# Designing a minibinder against an archaeal HEPN domain protein

The target is a HEPN domain-containing protein from Archaea.

Target sequence: MNVDELFEKGLLKKVVPSKERAKKSLKVARKYLDEAETILNVRAYNAAVMSAYASVFHSARAILFVDGVGERSHYAVGRYLSEKHADLGTKWINAFHLYRRLRHATAYGLDTTVEKEDAEKAIVFARGFLEKVGNYLKMGS

Starting binder: NSLIIRLLRRVLRYFFQGDERKLEITLNRANSVLMDYLESNSDDDDDEGGLTPEDRDKLLRLFISFASAYAMDDSKALKKSAKRLKKFLDSL

Backbone model:
């Protein structure tokens, strides 16, 4: 599904572009990242993955705020990045898609087991992604 | 037998051979194929001889470790995740 189709289906919508909201989104991403580390320390690995992914999502959302794009689905965010922001790095966008799937499996999967290493790596990725997006938008994090 | 398993074995082959160009191309394809595989209803009978739900979830977690280390240029984590993914694929 391309970006034009996402707008047509209402999975993306136009909003007022806002660099200020983008900066706030990066701050929310930092908050979730810090919380994920706290959650990891109490060995709540599912919850740590969920919080790490929230950081990843809000980092990506900052890019949408700069462009004046509102999202209605996490899938649409990933597709928007792939088509409109390939310069962020295909490797990073691919990993975003994978962590979106891990979050879904962690939240809803009946047979999913999240181990300590999964949570640790999710947090490492979330930190790297926040830094990558901050640099990409020239906002510093 | 499945396409995703064959692609992942090729990803690891190119990684251990040091073929960075083929690694990148094959890894991008494996990412797309895995996303399609996981997005399909995993109760689909068309996946005969395929992975159990438990193995699918483990494959996802192991592939994420490799793909994220690759995105971050973390060569120590990449080597470690490659070995773990290889061990899992060999057990299939």
């Amino acid at each position: 599904m391309n970006v034009d189709e996402l707008f047509e289906k209402g999975l993306l919508k136009k909003v007022v572009p806002s660099k200020e909201r983008a900066k706030k989104s990066l701050k929310v991403a930092r908050k979730y990242l810090d919380e994920a580390e706290t959650i990891l320390n109490v060995r709540a690995y599912n919850a740590a993955v969920m919080s790490a992914y929230a950081s990843v999502f809000h980092s990506a959302r900052a890019i949408l705020f700069v462009d004046g794009v509102g999202e209605r689905s996490h899938y649409a965010v990933g597709r928007y990045l792939s088509e409109k922001h390939a310069d962020l790095g295909t490797k990073w966008i691919n990993a975003f898609h994978l962590y979106r799937r891990l979050r879904h499996a962690t939240a809803y999967g009946l047979d999913t087991t999240v181990e300590k290493e999964d949570a640790e790596k999710a947090i490492v990725f979330a930190r790297g992604f926040l830094e990558k997006v901050g640099n990409y938008l020239k906002m510093g994090s | 037998n499945s396409l995703i398993i064959r692609l992942l074995r090729r990803v690891l082959r190119y990684f251990f051979q040091g073929d960075e160009r083929k690694l990148e191309i094959t890894l991008n394809r494996a990412n797309s194929v895995l996303m399609d595989y996981l997005e399909s209803n995993s109760d689909d009978d068309d996946d005969e001889g395929g992975l159990t739900p438990e193995d699918r979830d483990k494959l996802l977690r192991l592939f994420i470790s490799f793909a994220s280390a690759y995105a971050m240029d973390d060569s120590k984590a990449l080597k470690k995740s490659a070995k773990r993914l290889k061990k899992f694929l060999d057990s299939l």

Every structure here is computed, and every statement about binding is a prediction drawn from a modelled interface, with nothing measured.

## Alanines on the binder's helix 3

What does A71V do beside the target's Lys91 and Trp92, which the binder's Ala71 rests against? The mutant is predicted to bind worse than the starting design. Val71 keeps both neighbours, but farther along the helix, Pro53 and Asp57 lose their close fit with the target's Asp111 and Thr112. The branched side chain may nudge the helix out of position.

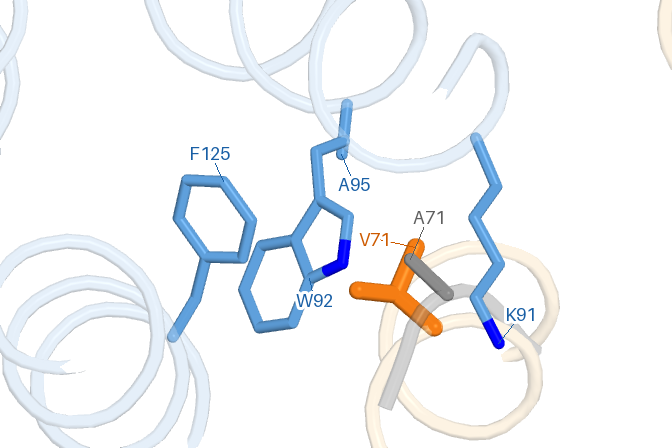
A71V beside Lys91 and Trp92, with the old side chain in gray, the new one in orange and target residues in blue. Throughout, dashed lines are the polar contacts of just the one model drawn; the text goes by what most predictions agree on, which may be fewer bonds.

How does A67I fare, given that the binder's Ala67 only grazes the target's Leu98? It scores far below the starting design. No reliable bound arrangement emerges, so there are no contacts to explain the result. Crowding is one possibility.

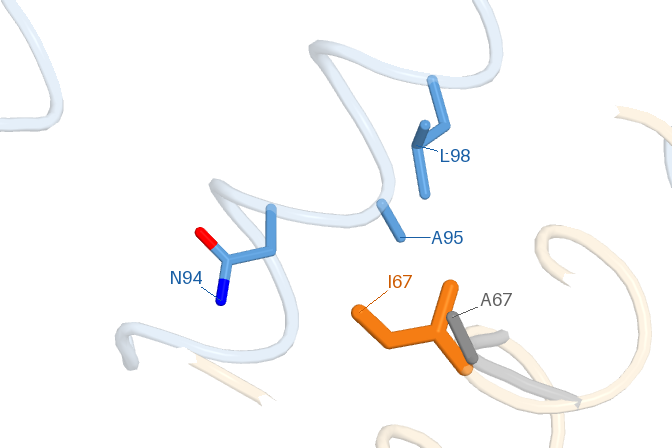
A67I with the target's Asn94, Ala95 and Leu98.

## Helix 2 and the target's arginines

What happens with L38E, where the binder's Leu38 makes a backbone hydrogen bond to the target's Arg101? The modelled interaction gets weaker. Glu38 forms salt bridges with Arg100 and Arg101, but the backbone bond disappears, as does the binder's Glu39 bridge to Arg100. The binder's Asn31 and Met35 also shift, leaving Leu98 and Arg101 for other contacts. The new charge seems to rearrange the interface at a net cost.

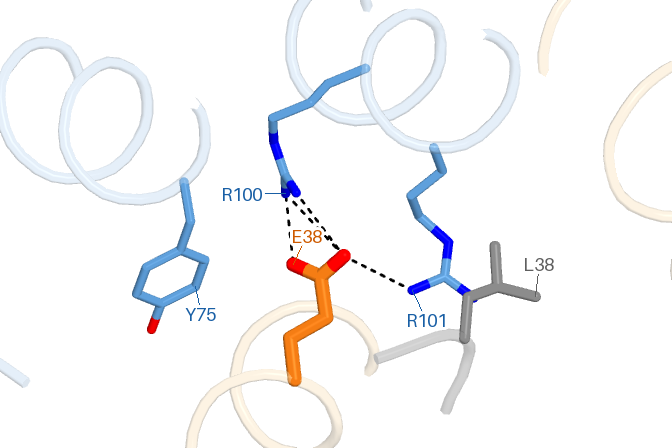
L38E near the target's Tyr75, Arg100 and Arg101, with the old binder laid onto the new pose.

And L38F, which puts an aromatic ring on that same Arg101-bonded residue? This mutant is predicted to bind worse than the starting design. Phe38 keeps the backbone bond and lies against Arg101, yet Asn31 again loses Leu98 and Met35 loses Arg101. Both replacements may disturb how helix 2 sits.

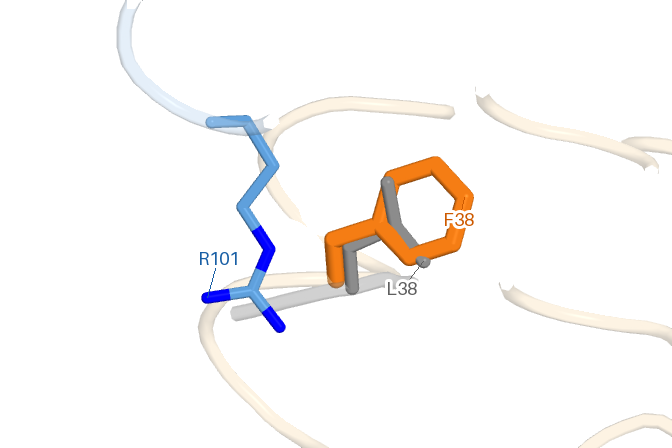
L38F beside the target's Arg101.

What comes of M35L, where the binder's Met35 lies across the target's His97, Leu98 and Arg101? The modelled interaction gets much stronger, and this design becomes the running best. Leu35 touches His97 and Leu98 and adds no new partner, so the contacts alone do not explain the gain. Leucine is less flexible than methionine and may fill this spot with less loss of freedom.

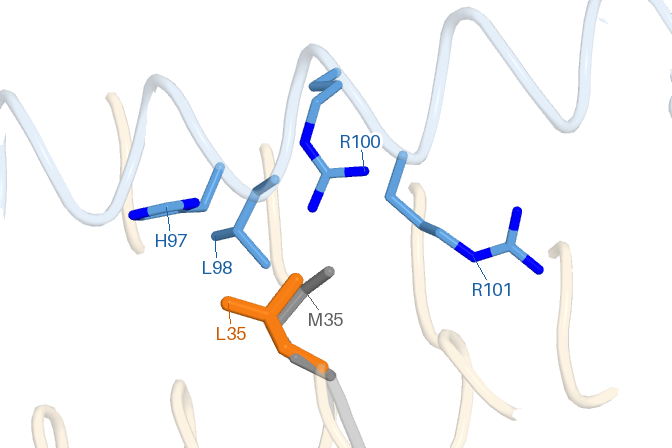
M35L among the target's His97, Leu98, Arg100 and Arg101.

## Helix 4 and the middle of helix 3

Does S81A matter, when the binder's Ser81 on helix 4 has no lasting contact with the target? It scores about level with the running best and is not kept. Ala81 also stays clear of the target, which probably explains the result. Leu35 touches Arg101 in this model, with no evident benefit.

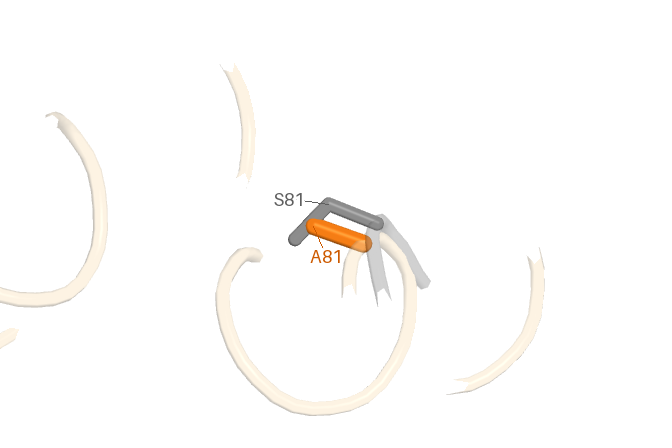
S81A, with no target residue near enough to draw.

How does A67E play out, putting a charge where the binder's alanine just brushes the target's Leu98? It is predicted to bind far worse than the running best. Glu67 hydrogen-bonds to Asn94 and presses against Asn94, Ala95 and Leu98, while the binder's Asn31 gains a bond to the Asn94 backbone. These additions probably cannot repay the cost of squeezing a carboxylate into a tight, largely nonpolar site.

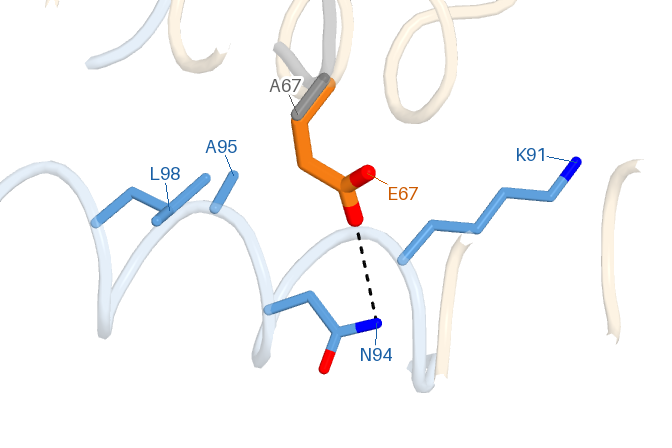
A67E among the target's Lys91, Asn94, Ala95 and Leu98.

What about A71E, which replaces the binder's alanine next to the target's Lys91 and Trp92? It scores far below the running best. A salt bridge to the lysine might seem possible, but the prediction finds no trustworthy placement for the binder. Together with the valine result, this suggests that position 71 has little spare room.

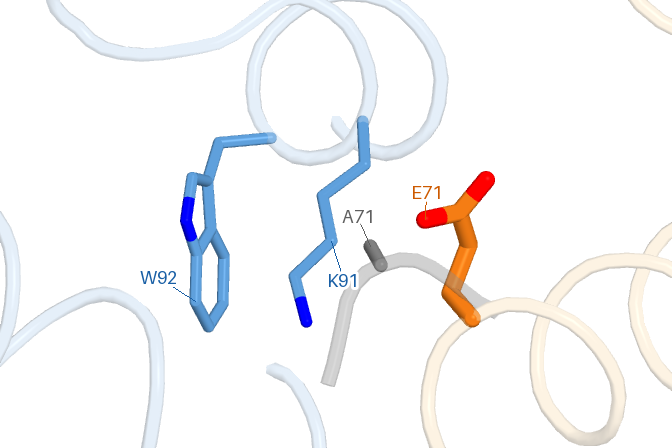
A71E with the target's Lys91 and Trp92.

What does a hydroxyl do in F63Y, where the binder's Phe63 leans on the target's Leu98? The modelled interaction gets weaker. Tyr63 still meets Leu98, but its hydroxyl finds no hydrogen-bond partner on the target, and the binder's Asn31 loses touch with Leu98. The polar group may disrupt the packing around that leucine.

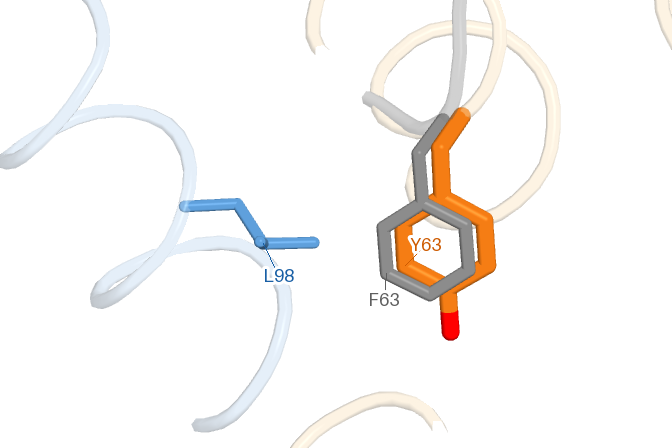
F63Y against the target's Leu98.

## Around the target's Asn94 and Leu98, and out on helix 4

Where does N31T lead, given that the binder's Asn31 sits against the target's Asn94 and Leu98? The mutant is predicted to bind better and becomes the running best, carrying M35L/N31T. Thr31 has the same partners. Its methyl group plausibly suits Leu98 better than an amide does, while its hydroxyl remains compatible with the polar Asn94.

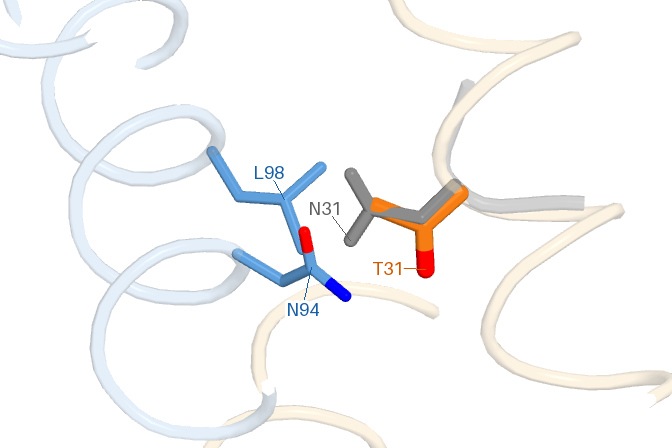
N31T beside the target's Asn94 and Leu98.

How does A67I behave with Leu35 and Thr31 in place, and the binder's Ala67 still only skimming the target's Leu98? It scores below the running best. This time a bound arrangement emerges, with Ile67 against Asn94, Ala95 and Leu98, while the binder's Glu54 loses contact with the target's Asp111. Bulk here may lever the other end of helix 3 away.

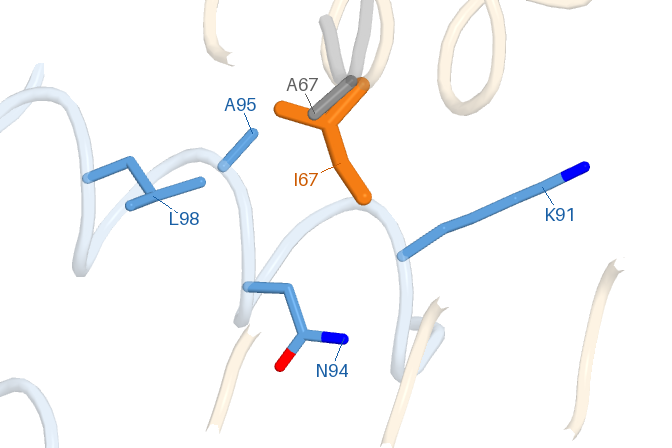
A67I among the target's Lys91, Asn94, Ala95 and Leu98.

What follows from T31S, which removes a methyl group from the binder residue touching Asn94 and Leu98? The modelled interaction gets weaker, so threonine stays. Ser31 retains Asn94 but no longer reaches Leu98, and a new contact between the binder's Ser68 and the target's Tyr99 does not compensate. This supports the idea that the methyl group supplies useful nonpolar contact.

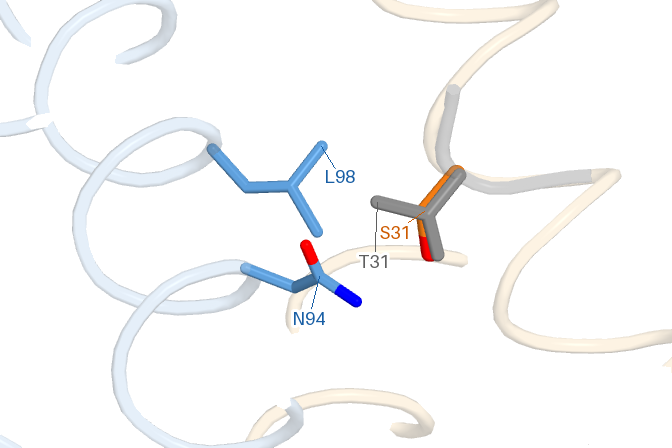
T31S beside the target's Asn94 and Leu98.

What is the effect of K86Q, at a lysine on the binder's helix 4 with no regular target partner? Predicted binding is essentially unchanged, and the mutation is left behind. Gln86 has no partner either, so this charge appears unimportant to the interface.

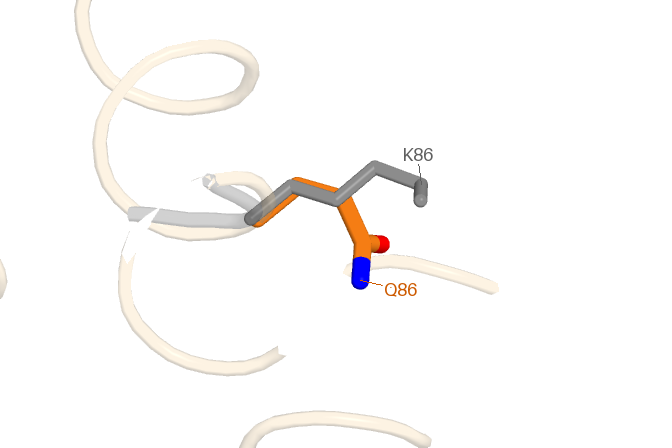
K86Q, with no target residue close enough to show.

How does L35D fare, exchanging the binder's leucine on His97 and Leu98 for an acid near the target's arginines? It is predicted to bind far worse than the running best. Asp35 forms salt bridges with Arg100 and Arg101 but abandons His97 and Leu98. Ion pairs, which compete with water, seem a poor substitute for the nonpolar cover that methionine and leucine both provide.

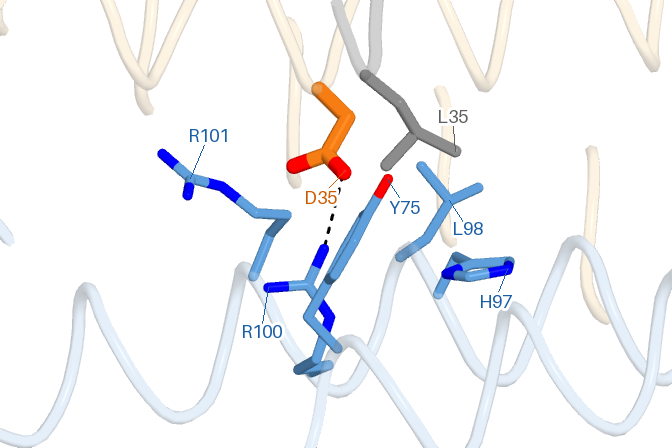
L35D among the target's Tyr75, His97, Leu98, Arg100 and Arg101.

## Along helices 3 and 4

What does M72L do in the patch formed by the target's Trp92, Val124 and Phe125, all touched by the binder's Met72? It scores above the running best and takes its place, carrying M35L/N31T/M72L. Leu72 keeps those partners, and the binder's Ser68 now meets the target's Tyr99. That contact also appeared with T31S, so the likelier reason is a snugger fit of leucine in this hydrophobic patch.

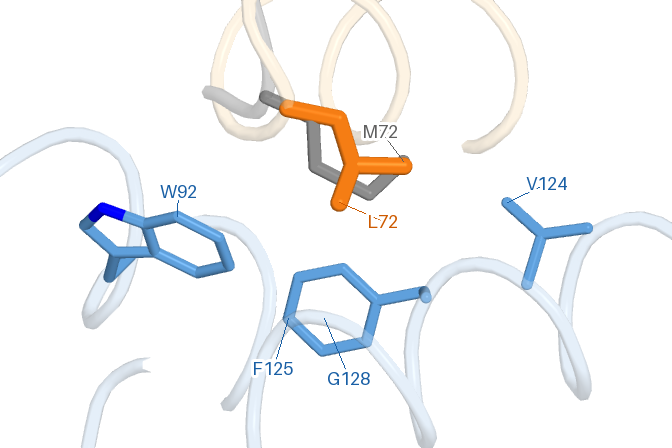
M72L against the target's Trp92, Val124, Phe125 and Gly128.

Does A82G register, when the binder's Ala82 makes no persistent contact with the target? The modelled interaction holds steady, and alanine is retained. Gly82 is likewise away from the interface. Glycine generally destabilises helices, but no such cost shows in this comparison.

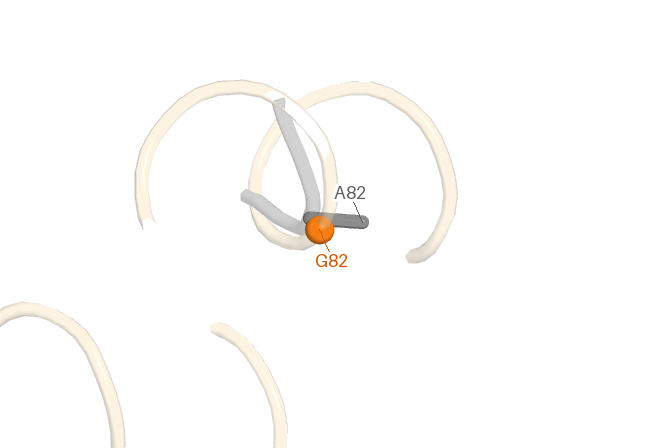
A82G, with no target residue within drawing range.

And A67I alongside Leu72, with the binder's Ala67 still in faint contact with the target's Leu98? The mutant is predicted to bind worse than the running best. Ile67 meets Asn94, Ala95 and Leu98, and the binder's Glu39 gains contact with Arg101, but Asp57 and Arg61 lose contacts with the target's Thr113. As in the previous round with this mutation, extra bulk seems to loosen helix 3 from the target's loop.

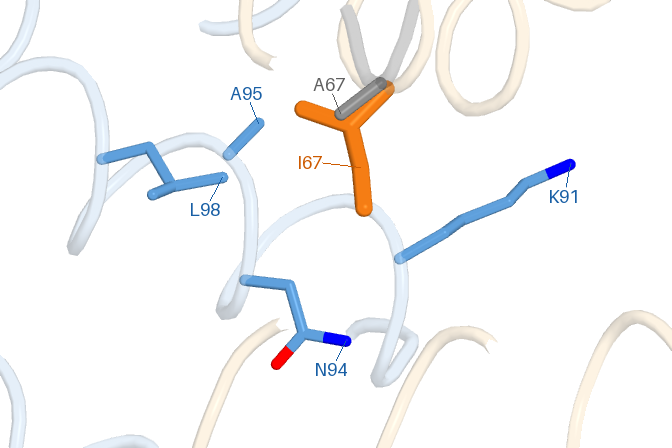
A67I near the target's Lys91, Asn94, Ala95 and Leu98.

What happens with E54Q, where the binder's Glu54 lies close to the like-charged Asp111 of the target? It scores about the same as the running best and is not adopted. Gln54 replaces the repulsion with a hydrogen bond to Asp111. Water may screen this edge of the interface enough that neither interaction counts for much.

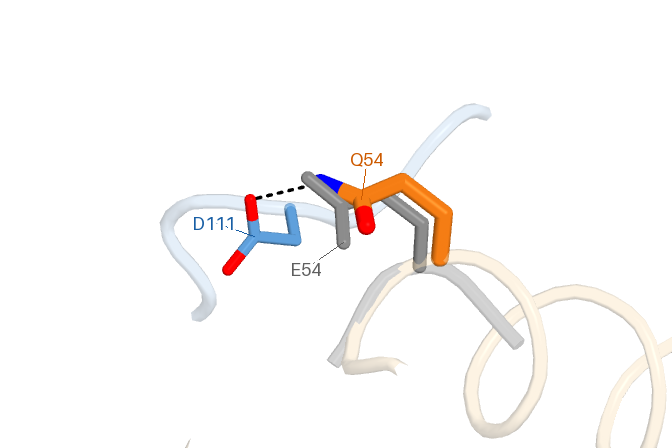
E54Q beside the target's Asp111.

How does I64V turn out, shortening the binder residue that touches the target's Leu98, Tyr99 and Leu102? Predicted binding hardly changes, and isoleucine stays. Val64 keeps Leu98 and Tyr99 but misses Leu102, and the binder's Asp57 loses its hydrogen bond to the Thr113 backbone. The remaining hydrophobic contact is apparently sufficient.

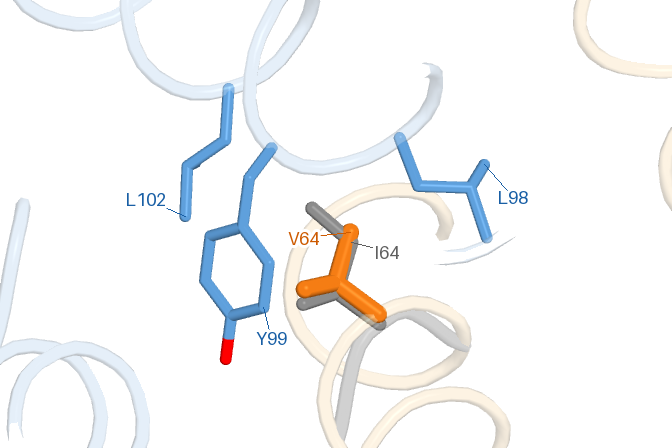
I64V against the target's Leu98, Tyr99 and Leu102.

## The whole interface

The best design overall carries M35L/N31T/M72L. It is predicted to bind far better than the starting design, and its interface is modelled with confidence.

Final binder: NSLIIRLLRRVLRYFFQGDERKLEITLNRATSVLLDYLESNSDDDDDEGGLTPEDRDKLLRLFISFASAYALDDSKALKKSAKRLKKFLDSL

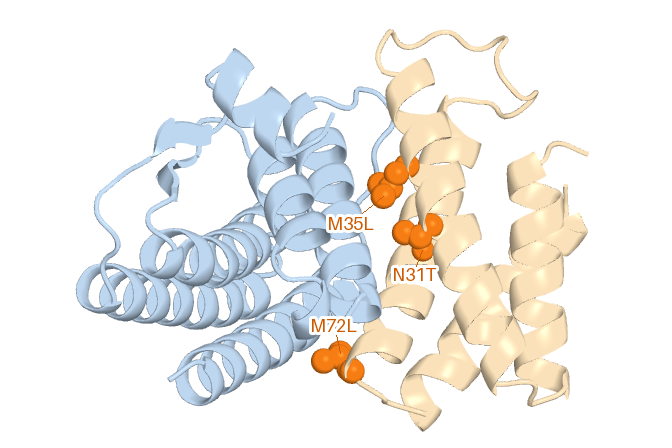
The final complex, with the target in pale blue, the binder in pale orange and side chains that differ from the start as orange spheres.

What does this target want from a binder? The predictions favor close nonpolar contact around the target's Leu98, supplied by the binder's Thr31, Leu35, Phe63 and Ile64. Position 31 does best with threonine, 35 with leucine and 63 with phenylalanine, while 64 accepts isoleucine or valine. A second hydrophobic patch, the target's Trp92, Val124 and Phe125, favors leucine over methionine at binder position 72.

Polar contacts surround these patches. The binder's Glu39, Arg61 and Arg84 pair with the target's Arg100, Asp118 and Glu117, and Asp57 bonds to the loop at Thr112 and Thr113, though none of these binder residues is tested by mutation. Changes at binder positions 54, 81, 82 and 86 make little predicted difference.

The predictions favor keeping alanine at binder positions 67 and 71 and leucine at 38. They argue against larger or charged side chains at those alanines, a hydroxyl on the ring at 63, and acids at 35 or 38, even when those acids form salt bridges with the target's arginines.